# Editing a minibinder against a hydrogenase maturation protease

The target is the hydrogenase maturation protease of a Rhodospirillaceae bacterium.

Target sequence: MTVLFLGVGNLQRADDGAGPALAERLAADQSFAKKGIEVQPHSGEGASLMPLWEGADRVVIVDAMKSGKPLGTICRFDAINDTLKPDVFRYSSHLFGLAEATELSRALGTLPKAMIIYGIEGEEFTFGAAMSAQVEAALAEVETAVRKEFADL

Starting binder sequence: NPLIEILEELAKKVAGKPEDKRESFKILLPMVYEVIEDYEENGMDPEEAAKIIRYLLKQMRKLAQ

Co-folded model of the target and the binder:
Amino acid sequence: MTVLFLGVGNLQRADDGAGPALAERLAADQSFAKKGIEVQPHSGEGASLMPLWEGADRVVIVDAMKSGKPLGTICRFDAINDTLKPDVFRYSSHLFGLAEATELSRALGTLPKAMIIYGIEGEEFTFGAAMSAQVEAALAEVETAVRKEFADL
Amino acid sequence: NPLIEILEELAKKVAGKPEDKRESFKILLPMVYEVIEDYEENGMDPEEAAKIIRYLLKQMRKLAQ
Repeated sequence: MTVLFLGVGNLQRADDGAGPALAERLAADQSFAKKGIEVQPHSGEGASLMPLWEGADRVVIVDAMKSGKPLGTICRFDAINDTLKPDVFRYSSHLFGLAEATELSRALGTLPKAMIIYGIEGEEFTFGAAMSAQVEAALAEVETAVRKEFADL
Repeated sequence: NPLIEILEELAKKVAGKPEDKRESFKILLPMVYEVIEDYEENGMDPEEAAKIIRYLLKQMRKLAQ
């Protein structure tokens, strides 16, 4: 059984650091390793995402989004049952990112058995700037939700 | 270039496949060139680049079957 958490983003770019920051917190928690949950930060580049999740039983992803919602808004996407809109996660520096990789994996039949994506609405993405307080607060809520996604292990 | 020869051969085989396979191939092919560019221009780790290219080729071969 392969169970994976991916924290997608860039720690050096303020609100885009939310995913990697959570990955760092969860990687420090030995209960995840004891449950056999693999935890990684990831840039969000799609060609390297796809081989990482192919064949997995469960994948949970946290990524920043910029969709016009209020700062710190949390959205949960079931990537198996929903089509991801490319423009929601397109703020990353990658032309072929998370949404594109998800939809290509769907077309190829290489999606994991279960895949949940948590999006956190960001506003500040400047290199070297601090993460917004609203995103930090949202990250604490997302951490609780992520732990619940793995509660049955 | 052996990689280019492999890609050209796969493209010929995929040309005779259903539209969904042809469309997926059209997305995969440029990703190979982007990984090569990242390796050559941006200092991507050679083992990581090779792993991704092998994965992309695997998917492209499946489409051509």

All structures and changes in binding described here are computed, and none is measured.

## Candidate 1: L28Y/Q59M

In the starting design, our baseline, L28 on helix 2 rests against target L104 and L108. Q59 on helix 3 hydrogen-bonds to target E54 and touches L108. What do tyrosine and methionine do in their places?

Prediction: The candidate is expected to be a much weaker binder, with no reliable binding pose. Tyrosine may crowd the target's leucines, and methionine cannot keep the hydrogen bond, but the two effects are not separated.

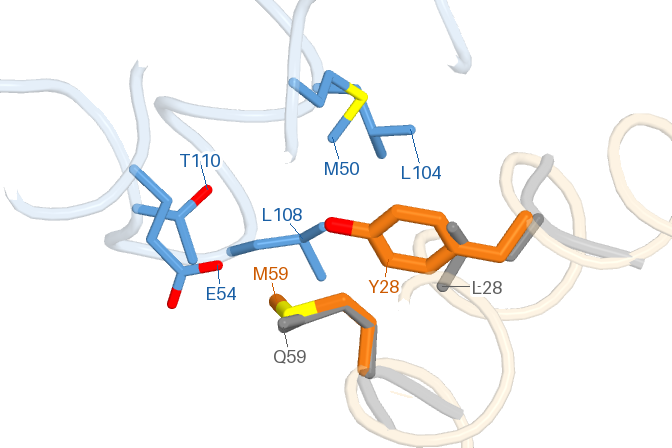
L28Y/Q59M laid onto the baseline pose near target E54, L104 and L108, with old side chains gray, new ones orange and target residues blue. The close-ups each come from a single predicted structure, whose polar contacts are dashed; the text follows the consensus of the predictions, so the two can differ.

## Candidate 2: I27M/L63F

Binder I27 on helix 2 contacts target F96 and L104, while L63 on helix 3 meets target L108. How do two different hydrophobic shapes fare?

Prediction: The pair is predicted to be severely damaging. No dependable complex emerges, so hydrophobic character alone appears insufficient, though neither edit can be singled out.

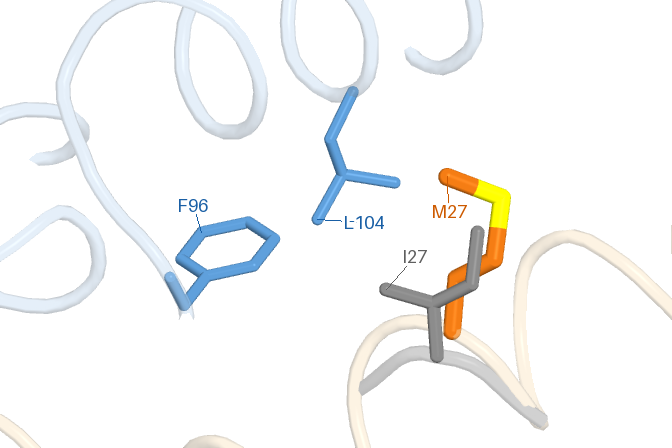
I27M overlaid on the baseline pose beside target F96 and L104.

## Candidate 3: L28Q

Binder L28 lies against target L104 and L108. What happens with polar glutamine here?

Prediction: This is a far poorer predicted binder, and its position on the target is uncertain. Leucine probably suits this spot in both shape and chemistry, whereas an amide would give up water without finding a hydrogen-bond partner in either leucine side chain.

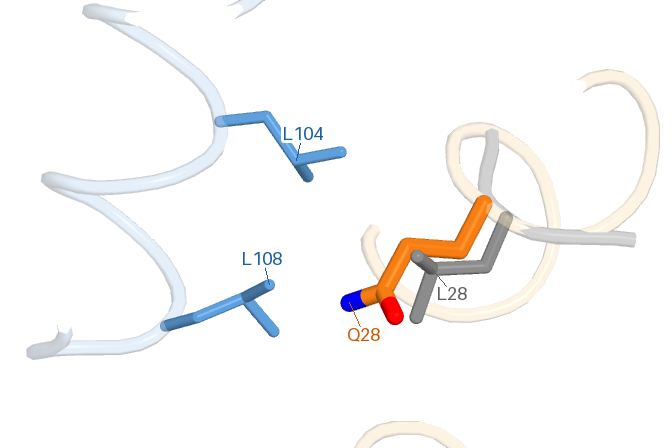
L28Q placed on the baseline pose next to target L104 and L108.

## Candidate 4: I36A

Binder I36, on helix 2, makes no lasting contact with the target. What comes of shortening it to alanine?

Prediction: The edit is predicted to be tolerated, with about the same binding, and the baseline stays. A36 also stays clear of the target, which probably explains the indifference.

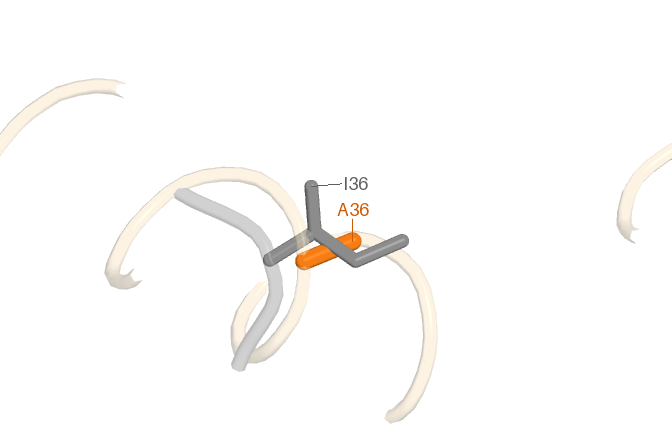
I36A, with no target residue close enough to draw.

## Candidate 5: S24A/V35H

On binder helix 2, S24 grazes target L104, A107 and L108, and V35 grazes target A47. How do alanine and histidine compare?

Prediction: The candidate underperforms in silico. A24 brushes only L104 and L108, and H35 lightly touches target E45 as well as A47. These small shifts do not explain the decline or show which edit causes it.

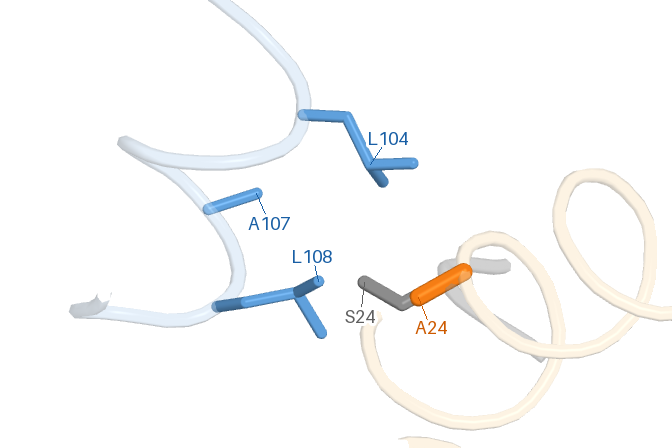
S24A beside target L104, A107 and L108.

## Candidate 6: I52R

Binder I52, on helix 3, sits against A47 and S48, two small residues in a target helix. What does arginine do there?

Prediction: A much weaker binder is expected, and no convincing pose is found. Isoleucine probably fits closely over this surface, where a long, charged side chain would be hard to accommodate and costly to shield from water.

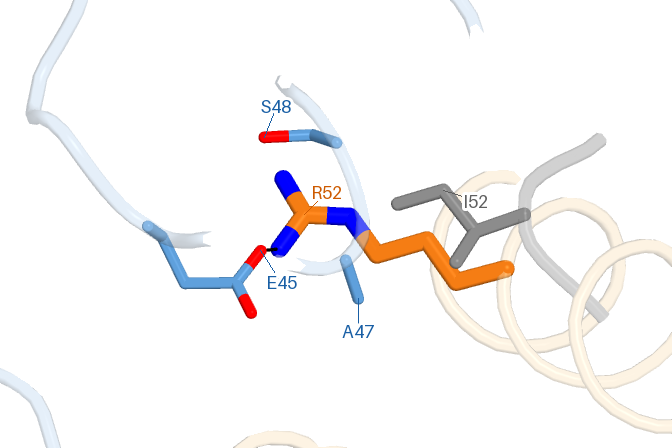
I52R near target E45, A47 and S48.

## Candidate 7: S24M/M31F/K58M

Binder S24 skims target L104, A107 and L108, and M31, also on helix 2, contacts target A47 and F96. K58 on helix 3 just reaches target E54. What follows from methionine at 24 and 58 with phenylalanine at 31?

Prediction: The trio underperforms heavily in silico, leaving the pose unresolved. A rigid ring may fit poorly where flexible M31 lies, but any of the edits could be responsible.

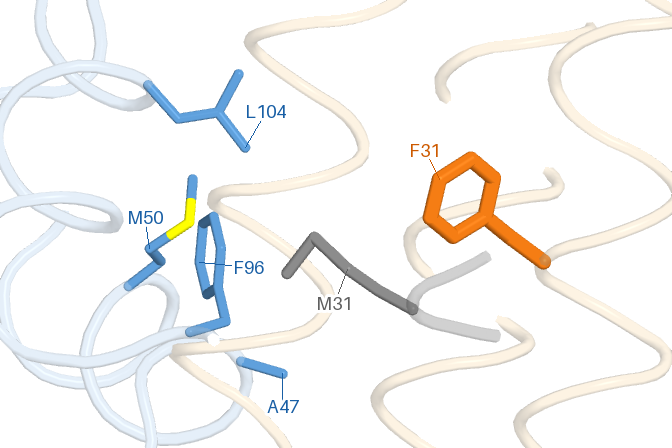
M31F overlaid on the baseline pose among target A47, M50, F96 and L104.

## Candidate 8: S24Y

Binder S24 has only glancing contact with target L104, A107 and L108. What is the effect of tyrosine?

Prediction: The result is a poorer predicted binder. Y24 settles against A107 and L108, but binder L28 loses its contact with target L104. The ring may gain its own packing at the expense of a more valuable neighbour.

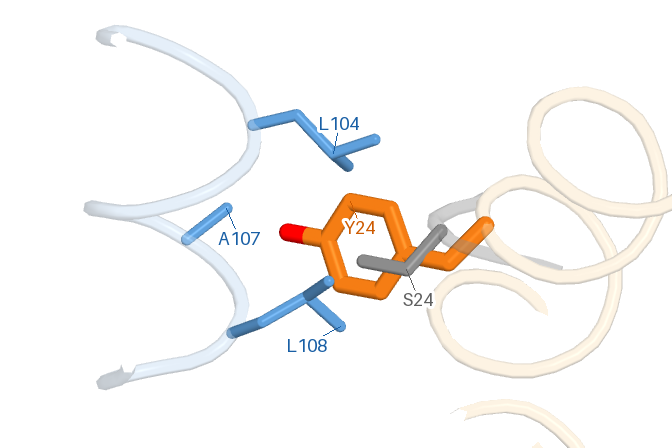
S24Y alongside target L104, A107 and L108.

## Candidate 9: I52E

Binder I52 covers target A47 and S48. How does glutamate fare in its place?

Prediction: The edit is predicted to be highly damaging, and no trustworthy pose remains. Since arginine does likewise, the likely problem is replacing snug nonpolar packing with a charge of either sign.

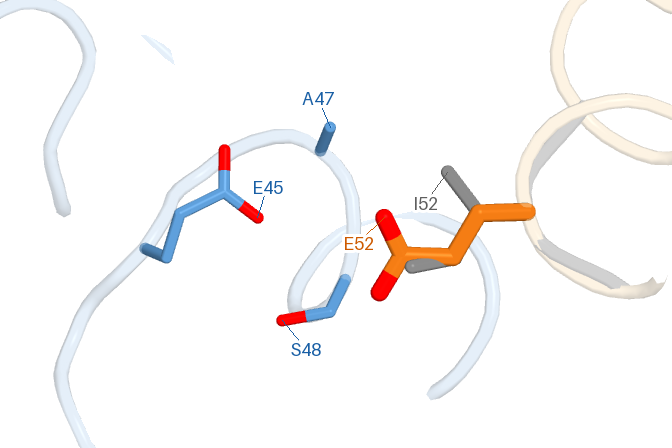
I52E laid onto the baseline pose near target E45, A47 and S48.

## Candidate 10: S24W/K58R

Binder S24 brushes target L104, A107 and L108, and K58 brushes target E54. What do tryptophan and arginine bring?

Prediction: This candidate is expected to bind far more weakly and cannot be placed reliably. Arginine keeps the positive charge, so crowding by tryptophan is a plausible cause, though it is not tested alone.

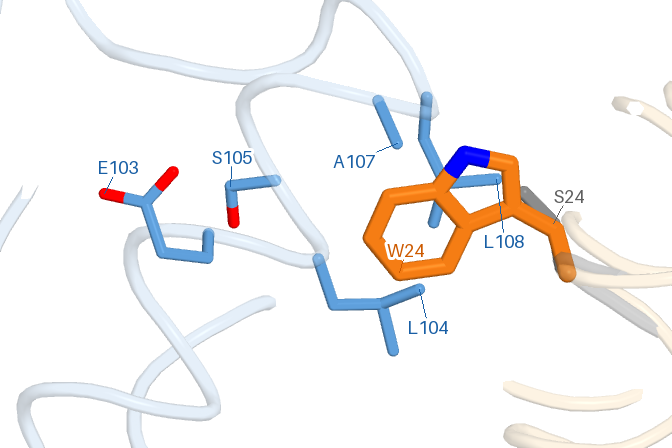
S24W overlaid on the baseline pose by target L104, A107 and L108.

## Candidate 11: P30A

Binder P30 lies within helix 2 and has no persistent target contact. What happens when it becomes alanine?

Prediction: The candidate outperforms the baseline in silico by a wide margin and replaces it. A30 makes no persistent contact either, and binder Q59 loses its hydrogen bond to target E54, so contacts do not explain the gain. Proline lacks the backbone NH that helices use for hydrogen bonding, and alanine may steady the helix carrying binder I27, L28 and M31.

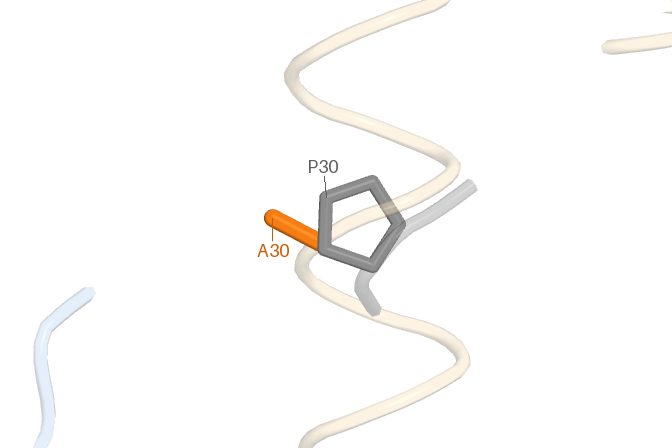
P30A, with no target residue near enough to show.

## Candidate 12: Y55F/K62Y/L63N

On binder helix 3, Y55 lies against target M50, P51 and E54 and hydrogen-bonds to E54. K62 grazes that glutamate, and L63 contacts target L108. How do phenylalanine, tyrosine and asparagine compare?

Prediction: Against the P30A baseline, this is a far poorer predicted binder. F55 keeps the packing without the hydrogen bond, Y62 has no regular contact, and N63 only skims L108. Binder M31 gains contact with target M50, but the lost hydrogen bond and leucine packing may together outweigh it.

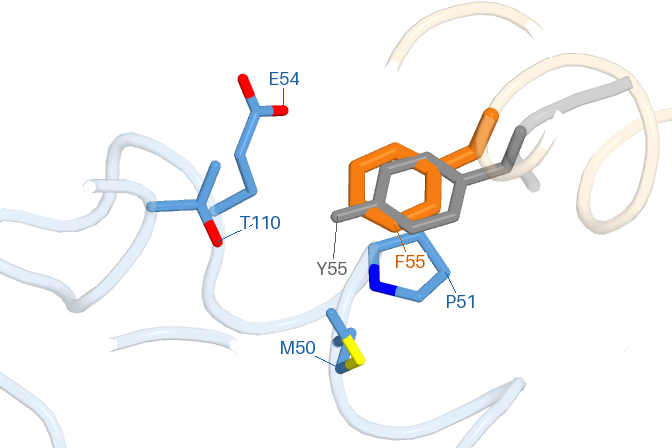
Y55F with target M50, P51, E54 and T110.

## Candidate 13: D38H

Binder D38, on helix 2, makes no sustained contact with the target. What does histidine change?

Prediction: The edit is predicted to be strongly damaging. H38 makes no sustained contact either, so the contacts leave this result unexplained.

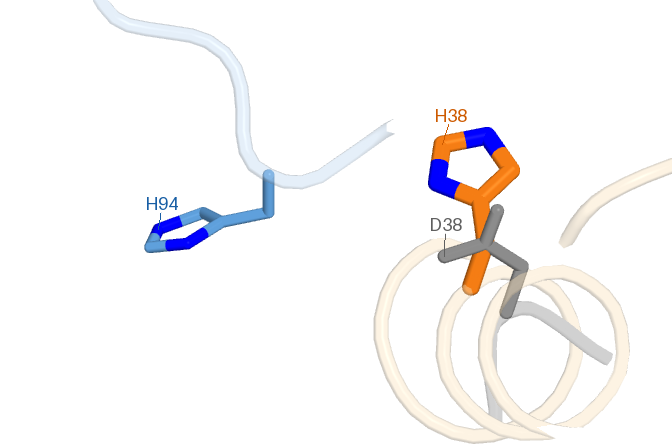
D38H with target H94 nearby.

## Candidate 14: E34R/D38E/K62P

Binder E34 on helix 2 sits near target E45, another negative charge. Binder D38 has no regular contact, and K62 grazes target E54. What comes of arginine, glutamate and proline, respectively?

Prediction: A much weaker binder is expected, with no dependable pose. Arginine should remove the repulsion, but proline may disrupt helix 3 just before binder L63, and the edit at 38 could also matter.

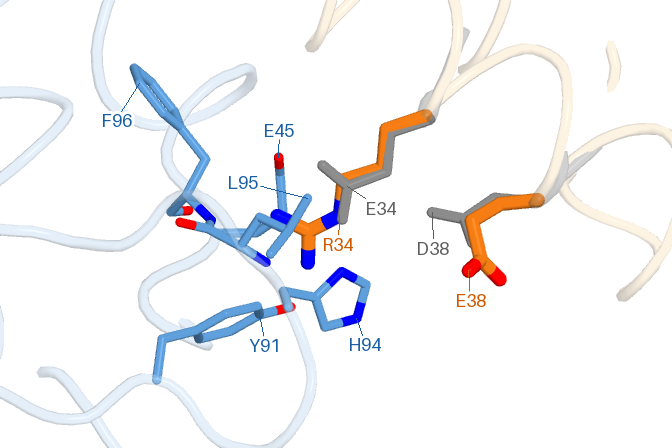
E34R and D38E laid onto the baseline pose near target E45, Y91, H94, L95 and F96.

## Candidate 15: K62N

Binder K62, near the end of helix 3, only just touches target E54. How does uncharged asparagine compare?

Prediction: The swap is predicted to be tolerated, leaving binding about level, and is not carried forward. N62 has no lasting contact, suggesting that the lysine's light touch contributes little.

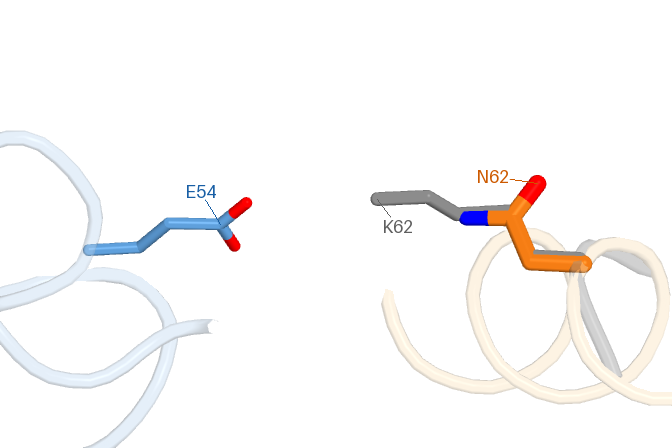
K62N near target E54.

## Candidate 16: I27M/E34N/N42L

In the baseline, binder I27 contacts target F96, and E34 lies near the like charge of target E45. Binder N42, also on helix 2, has no regular contact. What do methionine, asparagine and leucine do together?

Prediction: The combination is predicted to be advantageous and becomes the baseline, keeping P30A. M27 reaches target L104 as well as F96, N34 brushes target L95 and F96, and L42 rests on E45. Broader packing and relief of repulsion may both help, though no edit is isolated. I27M also appears in candidate 2, so its effect probably depends on the surrounding sequence.

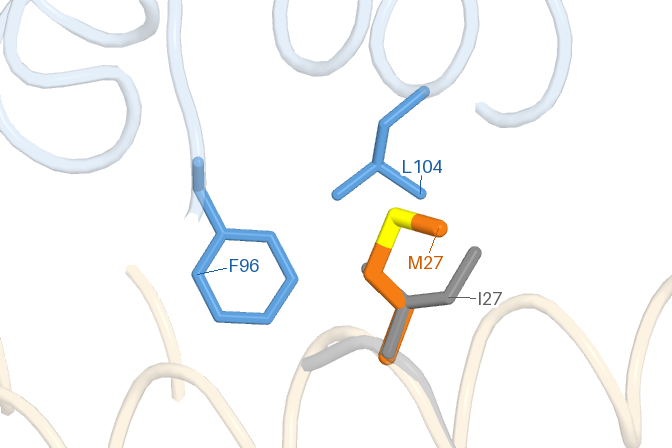
I27M against target F96 and L104.

## Candidate 17: E48K/Q59H

On binder helix 3, E48 has no persistent target contact, while Q59 touches target L108 and no longer hydrogen-bonds to E54. What is the effect of lysine and histidine?

Prediction: The candidate is expected to be a stronger binder and takes over as the baseline. H59 hydrogen-bonds to E54 and keeps the L108 contact, while K48 makes no persistent contact. Binder M27, M31 and N34 gain packing on target E100, M50 and L95, respectively. Histidine may suit a spot between an acid and a leucine, but the charge reversal at 48 could also contribute.

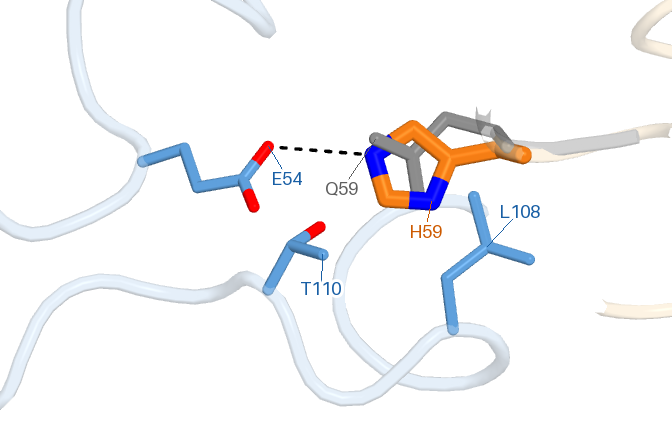
Q59H with target E54, L108 and T110.

## Candidate 18: M27I/A30P/L42N

Binder M27 now contacts target F96, E100 and L104, A30 contacts F96, and L42 contacts target E45 and Y91. What happens when all three return to their starting residues?

Prediction: The candidate underperforms sharply in silico, and the baseline stands. I27 keeps only F96 and L104, and P30 and N42 have no regular contacts. Binder M31 loses its packing on target M50, and N34 its packing on L95, although binder K58 gains a salt bridge to target E54. Thinner packing along helix 2 is a likely cause, consistent with the earlier result for P30A.

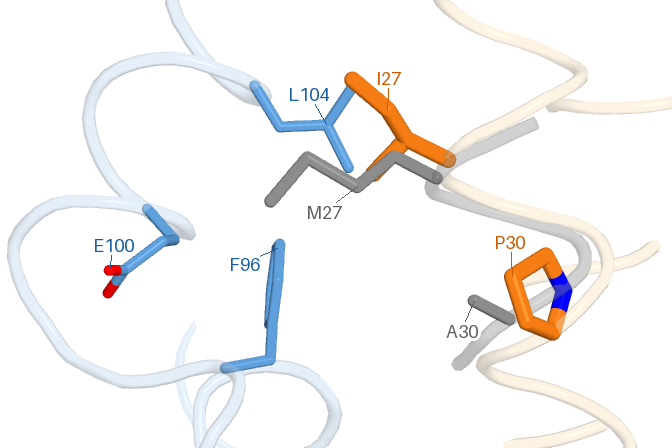
M27I and A30P near target F96, E100 and L104.

## Candidate 19: L28Y

Binder L28 still sits against target L104 and L108. How does tyrosine fare as the only edit?

Prediction: It gives a far poorer predicted binder, with no credible pose, and is not kept. Together with L28Q, this suggests that the site needs leucine's size and nonpolar surface.

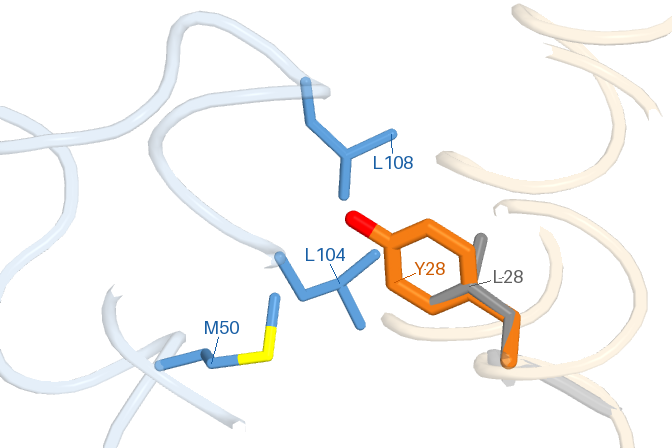
L28Y overlaid on the baseline pose beside target M50, L104 and L108.

## The final design

Candidate 17 is the best overall, carrying I27M/P30A/E34N/N42L/E48K/Q59H. It is expected to be a much stronger binder than the starting design, and its interface is modelled with confidence.

Final binder sequence: NPLIEILEELAKKVAGKPEDKRESFKMLLAMVYNVIEDYEELGMDPEKAAKIIRYLLKHMRKLAQ

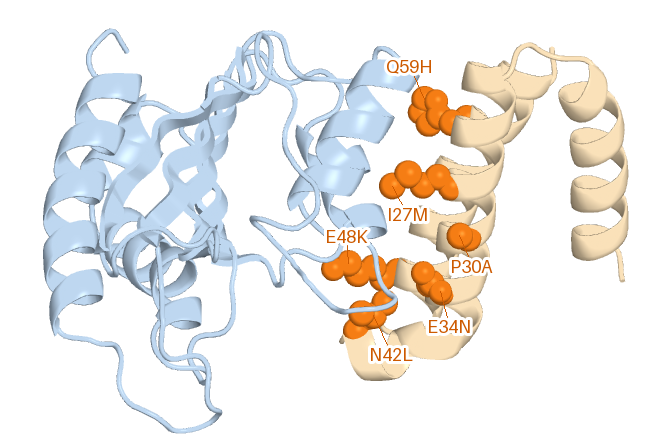
The whole final complex, with the target pale blue, the binder pale orange and side chains that differ from the start as orange spheres.

## What this target wants

The predictions favor nonpolar side chains of well-matched shape at the heart of the interface. The clearest cases are binder L28 against target L104 and L108, and binder I52 against target A47 and S48. Binder M27 and M31 extend the packing over target F96 and L104, and L63 adds to it at L108, though these three are only edited in combinations.

Around target E54, the favored design offers side chains that both pack and hydrogen-bond, binder Y55 and H59. Along helix 2, the predictions strongly favor alanine over proline at 30. They also favor a combination that includes neutral N34 by target L95 and L42 against target E45 and Y91.

On the binder, they argue against tyrosine or glutamine at 28, either charge at 52, bulky rings at 24 and, for unclear reasons, histidine at 38. Positions 36 and 62 appear more forgiving, accepting alanine and asparagine respectively.